# Reshaping a nanobody against ribonuclease P protein component 2

The target is ribonuclease P protein component 2 from Archaeoglobales, a subunit of the enzyme that trims the 5′ ends of precursor tRNAs.

Target sequence: MKGLPPSLRRRYRYIAFEVISECKLNGSKLFEVFKETMLSLFGEMKPLGLELKYFDGRRGILRCYREALKDVKFGLNLVSNVENSRVVVVILGVGGTIKSCLRKFIGR

Starting nanobody: QVQLVESGGGLVQAGGSLRLSCAASGFTFRNYGMAWYRQAPGKEREWVAAITPGDDETKYADSVKGRFTISRDNAKNTVYLQMNSLKPEDTAVYYCYVVNLGGYWGQGTQVTVSA

Co-folded model of the target and the binder:
């Protein structure tokens, strides 16, 4: 089997999401919960490539490696609480760039 | 107070089946994802399976995929692990876990699979 082309080995994906919550959410605390949730399932040794690229208090963009996309989406669907506030994370869509995600799913 | 009580473990021959149960109380069960972990002697605890709050998505560790099935009954506040085609390497203490609620573990239930 030939190796994967460079464009497929270390590509990122960008997940656009919305958070439904009764309380204001801080982006860095939300990202901590995302990381802790994924760590609890997949461990530190599974590279996920997580980075919170955008968050306006309601909608955000989370980066991950292309090969981790299914795992990360599953992990987001497990998030139900941030600092004792109930949350629901709704995935709006996935894009190949931050710009595309902002335009298509956030409206920027 | 959060409580998790695992049951259903036992001794079984290779190729056999067991069904584990985890009774949960002290939190709104249907709002949380649930997972099973296991710990074999001398090894670190490892994730086995997880199920979303809506019970519409499941995910499995590669070592158990196709043999184990996680399910939940939100009316009974219970999560299950159906284990088929058991192998000696499945021998471990099995723990259920509440995702995203903090580190609550039960005593676990022993599963021993003999050759």
């Amino acid at each position: 089997m030939k190796g994967l082309p460079p464009s497929l080995r270390r590509r990122y994906r960008y997940i656009a999401f919305e958070v439904i919550s009764e309380c204001k959410l801080n982006g860095s605390k939300l990202f901590e919960v995302f990381k802790e949730t994924m760590l609890s399932l997949f461990g530190e040794m599974k590279p996920l490539g997580l980075e919170l690229k955008y968050f306006d208090g309601r909608r955000g963009i989370l980066r991950c490696y292309r090969e981790a996309l299914k795992d990360v989406k599953f992990g987001l669907n497990l998030v139900s609480n941030v600092e004792n506030s109930r949350v629901v994370v709704v995935i709006l869509g996935v894009g190949g760039t931050i710009k595309s995600c902002l335009r298509k799913f956030i409206g920027r | 107070q959060v409580q998790l009580v695992e049951s259903g473990g036992g001794l079984v021959q290779a190729g056999g089946s067991l069904r584990l149960s985890c009774a949960a109380s002290g939190f709104t069960f249907r709002n949380y994802g649930m997972a099973w972990y296991r710990q074999a002697p001398g090894k670190e605890r490892e994730w086995v399976a997880a199920i979303t709050p809506g019970d519409d998505e499941t995910k499995y560790a590669d070592s158990v995929k196709g043999r184990f099935t996680i399910s939940r009954d939100n009316a009974k506040n219970t999560v299950y692990l159906q284990m088929n085609s058991l192998k000696p390497e499945d021998t471990a203490v099995y723990y259920c876990y509440v995702v995203n609620l903090g580190g609550y573990w039960g005593q676990g239930t022993q599963v021993t699979v003999s050759a």

The site on the target combines a helical surface, including L41, F42, D71, F74, N77 and L78, with a loop carrying S80 and N81. Numbering is sequential along each chain rather than following an antibody scheme, and residues belong to the nanobody unless identified as the target's. All structures and outcomes here come from comparing computed models, not from measurements.

## CDR1 and CDR3 beside the target loop

The first design combines Y32H and N100D. Y32 in CDR1 only grazes target S80 and N81, while N100 in CDR3 hydrogen-bonds to their backbone. Predicted binding falls far behind that of the starting nanobody, which is retained. The variant has no reliable placement on the target. Aspartate lacks asparagine's hydrogen-bond donor, which may matter here, but either mutation could be responsible.

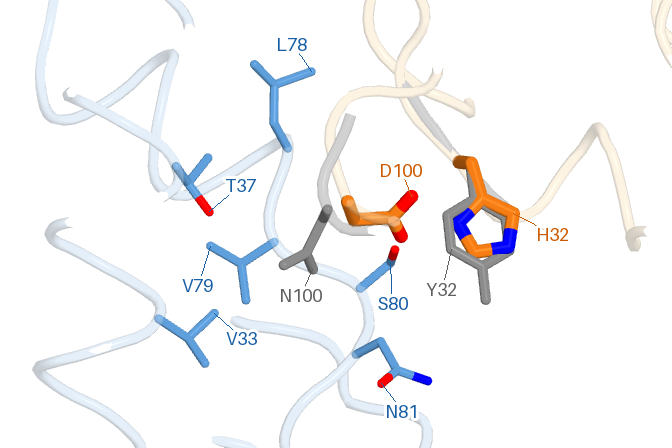
Y32H and N100D are overlaid on the earlier pose near target S80 and N81, with old side chains gray, new ones orange and target residues blue. In every panel, a dashed line is a polar contact in that particular model; the text goes by what most predictions agree on, which may be fewer bonds.

T28I changes a CDR1 threonine that has no consistent contact with the target. It makes predicted binding essentially no different and is set aside. Isoleucine finds no partner either, so its hydrophobic surface probably goes unused.

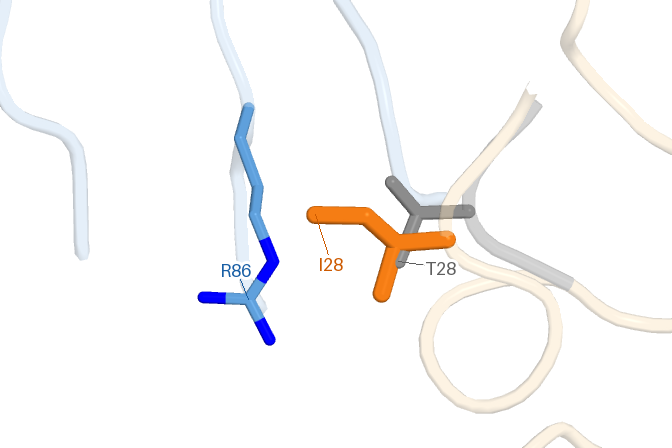
T28I is shown with target R86.

## The helical surface and its edges

T58G removes a CDR2 side chain at a position that brushes target F74. Judged against the best design so far, the modelled hold is looser, so T58 stays. Glycine still brushes target F74, but neighboring E57 loses its hydrogen bond to target N77. A more flexible backbone may position E57 less well.

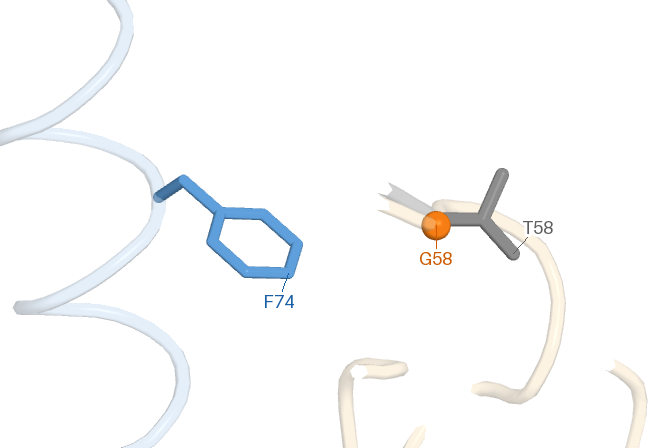
T58G is shown beside target F74.

The next design pairs N31H with I51V. N31 in CDR1 hydrogen-bonds through its backbone to target S80, and I51 in CDR2 lightly touches target F74 and L78. Predicted binding surpasses that of the best design so far, and both mutations are carried forward. H31 keeps the backbone bond and adds packing and a hydrogen bond with target R86, while V51 only grazes target L78. Histidine's polar ring is the likelier source of the gain, though neither mutation is tested alone.

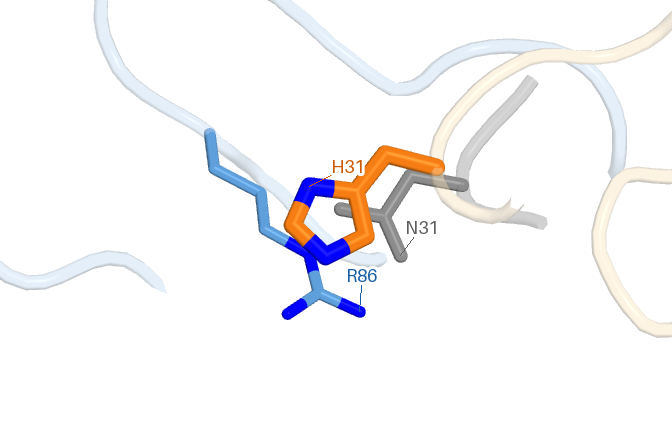
N31H is shown beside target R86.

E57D and K59F alter CDR2 together. E57 rests on target F74 and hydrogen-bonds to target N77. K59 lies against target F42, D71 and F74, forming a salt bridge with the aspartate. The pair makes predicted binding much weaker and is dropped. No dependable complex emerges, perhaps because D57 has too little reach and F59 cannot supply the positive charge.

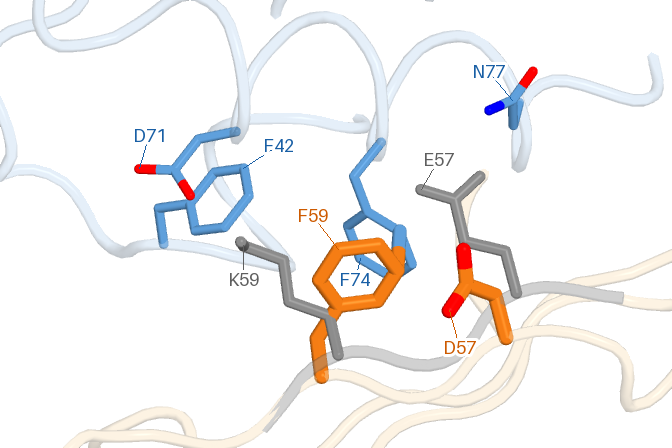
E57D and K59F are shown with target F42, D71, F74 and N77.

E57Y and K59I replace the same partners of target N77 and D71. Compared with the best design so far, the computed hold is far looser, and neither is kept. The binding geometry is uncertain, but the result suggests that hydrophobic bulk does not make up for the original polar contacts.

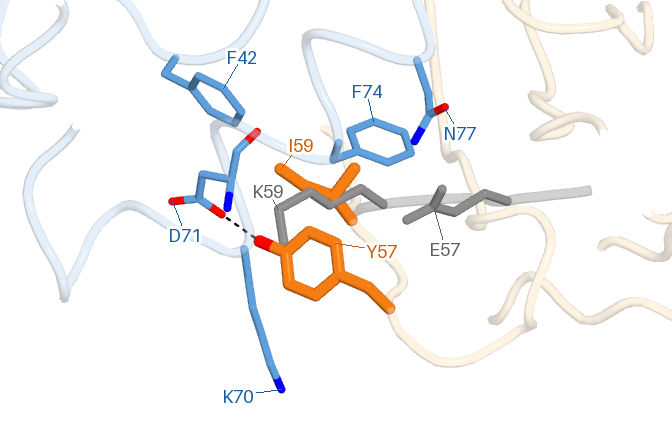
E57Y and K59I are shown with target F42, K70, D71, F74 and N77.

E57N alone changes the contact with target F74 and N77 while leaving K59 intact. Predicted binding trails that of the best design so far, so E57 stays. N57 still leans on target F74 but loses the hydrogen bond, and new packing between Y32 and target S80 does not compensate. Glutamate's length, its charge or both seem to matter.

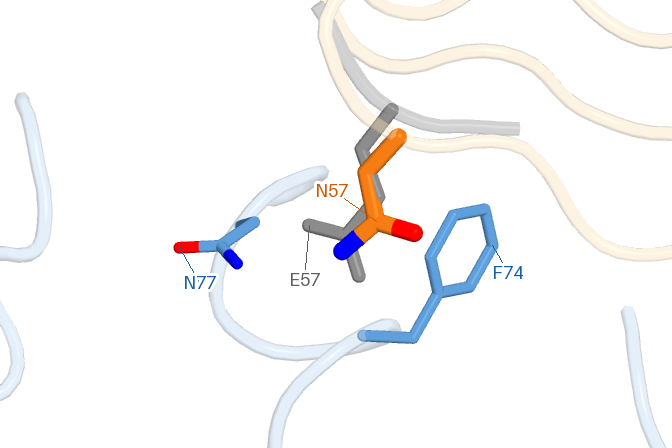
E57N is shown beside target F74 and N77.

G54I adds a side chain where CDR2 has no lasting target contact. It makes predicted binding stronger and is carried forward. I54 packs against target V88, on a strand, and T52 gains contact with target L78. Burying these nonpolar surfaces together probably explains the benefit.

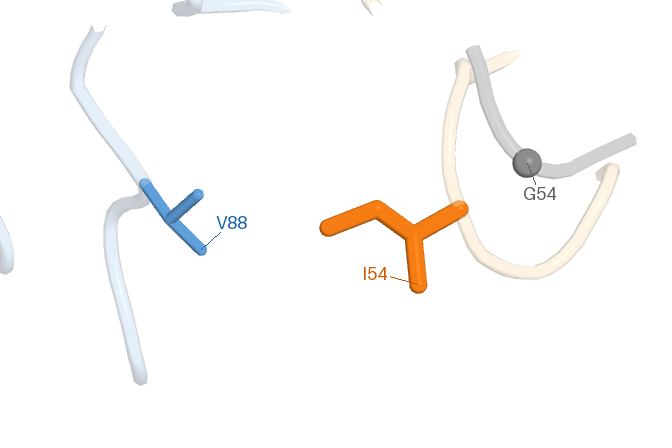
G54I is shown beside target V88.

## Around target S80, N81 and R86

G33Y and N100R enlarge residues in CDR1 and CDR3. G33 grazes target L78, while N100 now hydrogen-bonds to target T37 and the backbone of target S80. Against the best design so far, the modelled hold is far looser, and the pair is discarded. With no trustworthy pose to inspect, crowding by either larger side chain is only a plausible explanation.

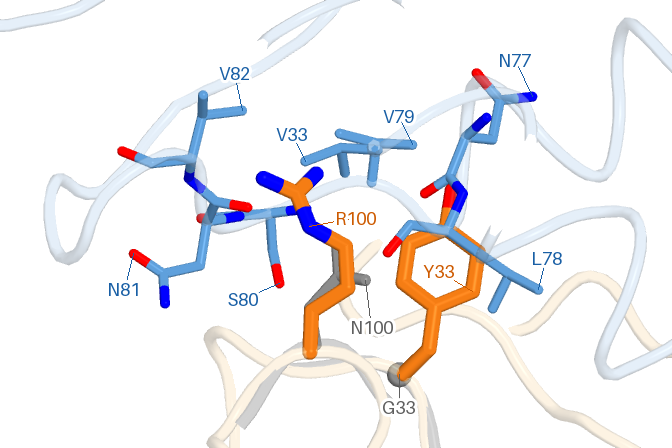
G33Y and N100R are overlaid on the earlier pose near target V33, L78, S80 and N81.

R30S and Y32F both lie in CDR1. R30 has no steady partner, and Y32 only skims target S80 and N81. Predicted binding exceeds that of the best design so far, and both are kept. S30 remains without a partner, but F32 packs against target N81. Losing the hydroxyl may let the ring settle closer. Removing a positive charge could also help against this basic target, and the design does not separate these effects.

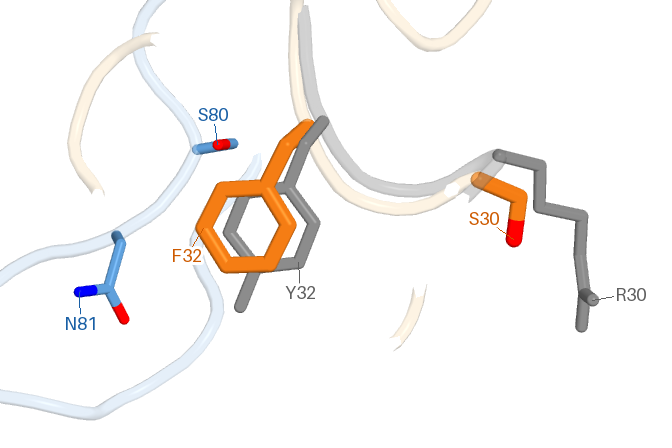
R30S and Y32F are shown with target S80 and N81.

F32L comes with N100D. F32 rests on target N81, and N100 hydrogen-bonds to target T37 and the backbone of target S80 and N81, while its own backbone also bonds to that asparagine. The mutations make predicted binding much weaker and are dropped. The model cannot place the variant reliably. Both designs containing N100D fare badly, which casts suspicion on a negative charge here, although both also change position 32.

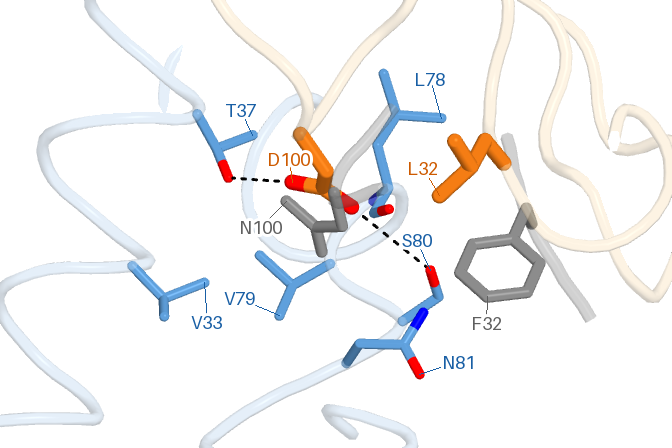
F32L and N100D are shown with target T37, S80 and N81.

V99L and N100W change adjacent CDR3 residues. V99 packs against target L78, and N100 bonds to target T37, S80 and N81. Relative to the best design so far, the expected hold is far looser, so neither is adopted. No convincing pose results. Tryptophan probably cannot reproduce the small amide's hydrogen bonds, and leucine may add crowding.

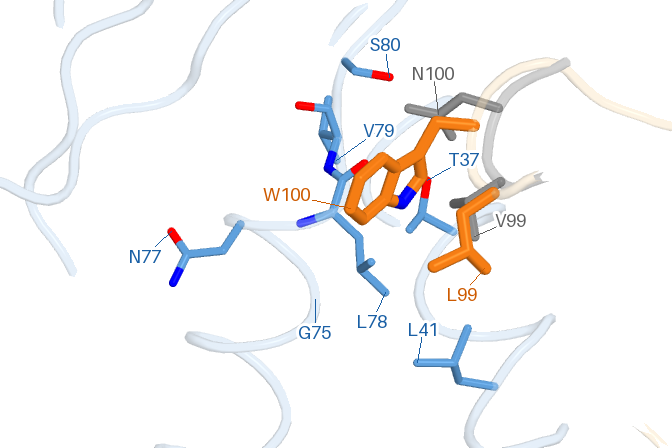
V99L and N100W are overlaid on the earlier pose near target T37, L41, L78 and S80.

H31Q and F32L replace the CDR1 rings that lie against target R86 and N81, respectively. Predicted binding falls far short of the best design so far, and both rings stay. The variant's placement is uncertain even with N100 intact, suggesting that at least one of these flat side chains provides important packing.

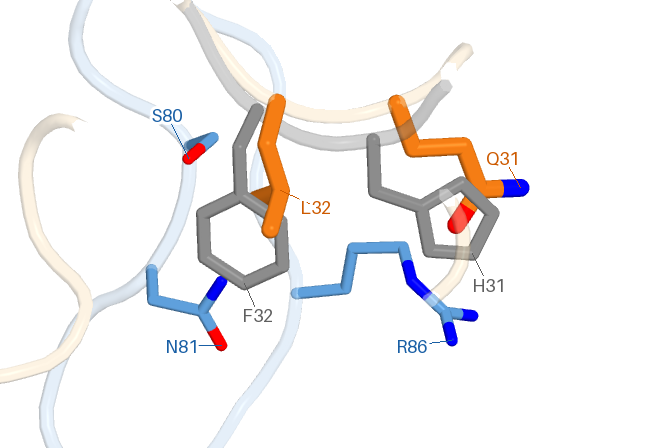
H31Q and F32L are shown with target S80, N81 and R86.

T28I is next combined with H31Y. T28 still lacks a stable contact, while the H31 side chain packs against and hydrogen-bonds to target R86. The pair leaves predicted binding about the same and is not kept. I28 finds no partner. Y31 loses the hydrogen bond to target R86 but preserves the packing, along with the backbone bond to target S80.

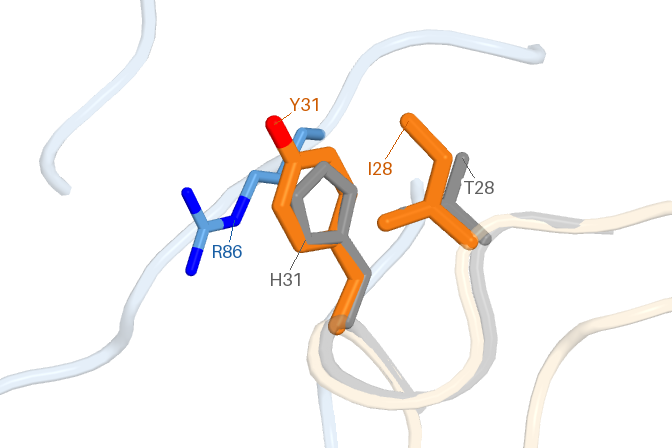
T28I and H31Y are shown with target R86.

H31Y alone isolates the change to the ring facing target R86. Judged against the best design so far, the modelled hold is neither firmer nor looser, and H31 remains. Tyrosine again keeps the packing and backbone bond without the side-chain hydrogen bond. A ring against the arginine may therefore matter more than that bond.

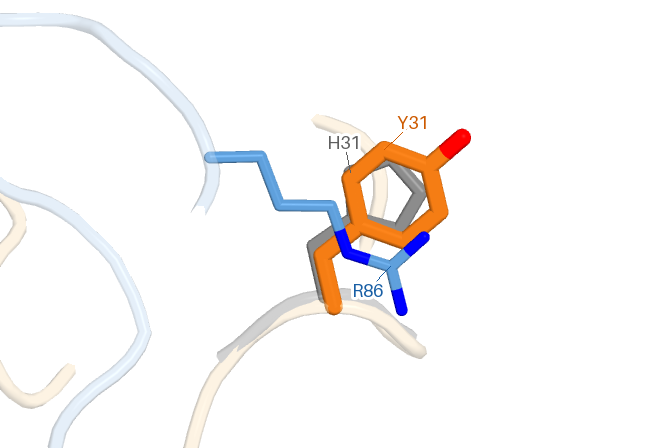
H31Y is shown beside target R86.

## CDR2 across target D71 and F74

E57F and K59L put nonpolar side chains in place of the hydrogen bond to target N77 and the salt bridge to target D71. Predicted binding lags far behind that of the best design so far, and the pair is rejected. No reliable pose is found. Despite its exposed phenylalanines, this part of the target seems to need polar partners too.

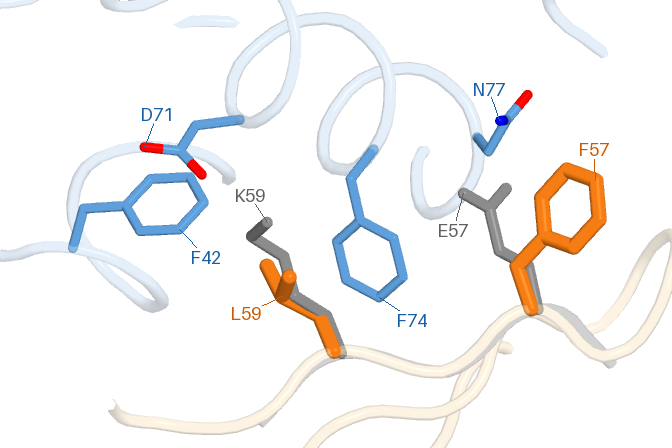
E57F and K59L are shown with target F42, D71, F74 and N77.

K59L alone replaces the lysine that spans target F42, F74 and D71. It makes predicted binding much weaker, so K59 stays. Leucine still packs against both target phenylalanines, but the salt bridge disappears, and N100 loses its bond to the backbone of target N81. Since the hydrophobic contacts survive, the missing charge pair is the likeliest cause.

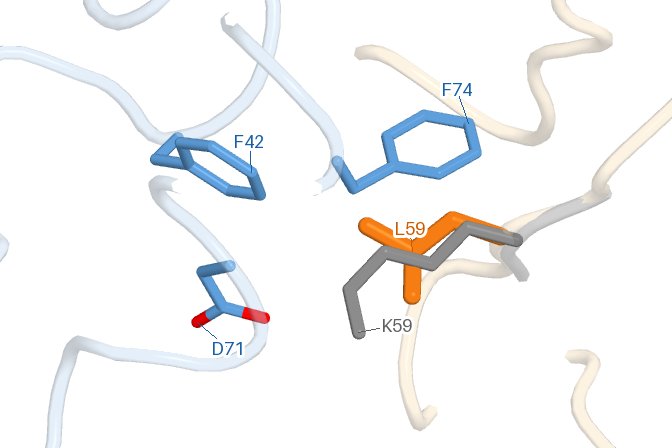
K59L is shown with target F42, D71 and F74.

## The whole interface

The best design overall carries R30S, N31H, Y32F, I51V and G54I. It is predicted to bind far better than the starting nanobody, and its interface is modelled with confidence.

Final sequence: QVQLVESGGGLVQAGGSLRLSCAASGFTFSHFGMAWYRQAPGKEREWVAAVTPIDDETKYADSVKGRFTISRDNAKNTVYLQMNSLKPEDTAVYYCYVVNLGGYWGQGTQVTVSA

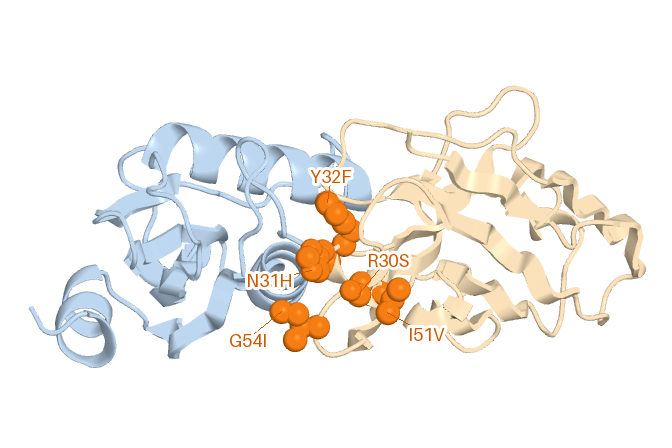
The final complex shows the target in pale blue and the nanobody in pale orange, with side chains that differ from the start as orange spheres.

On the helical surface, the predictions favor long, charged side chains that both pack and make polar contacts: lysine at 59 for target D71 and glutamate at 57 for target N77. Around them, W47, A50, T52 and V99 cover the target's hydrophobic L41, F42, F74 and L78, and Y37 bonds to the backbone of target S40, although none of these is tested individually. A hydrophobic side chain at 54 extends the interface to target V88.

Along the target loop, the predictions favor histidine or tyrosine at 31, phenylalanine at 32 and a small hydrogen-bonding amide at 100, though the evidence for 32 and 100 comes from paired mutations. They argue against removing the charge at 59, shortening E57 or placing glycine at 58 and, less certainly, against losing both CDR1 rings or putting bulk or charge at 100.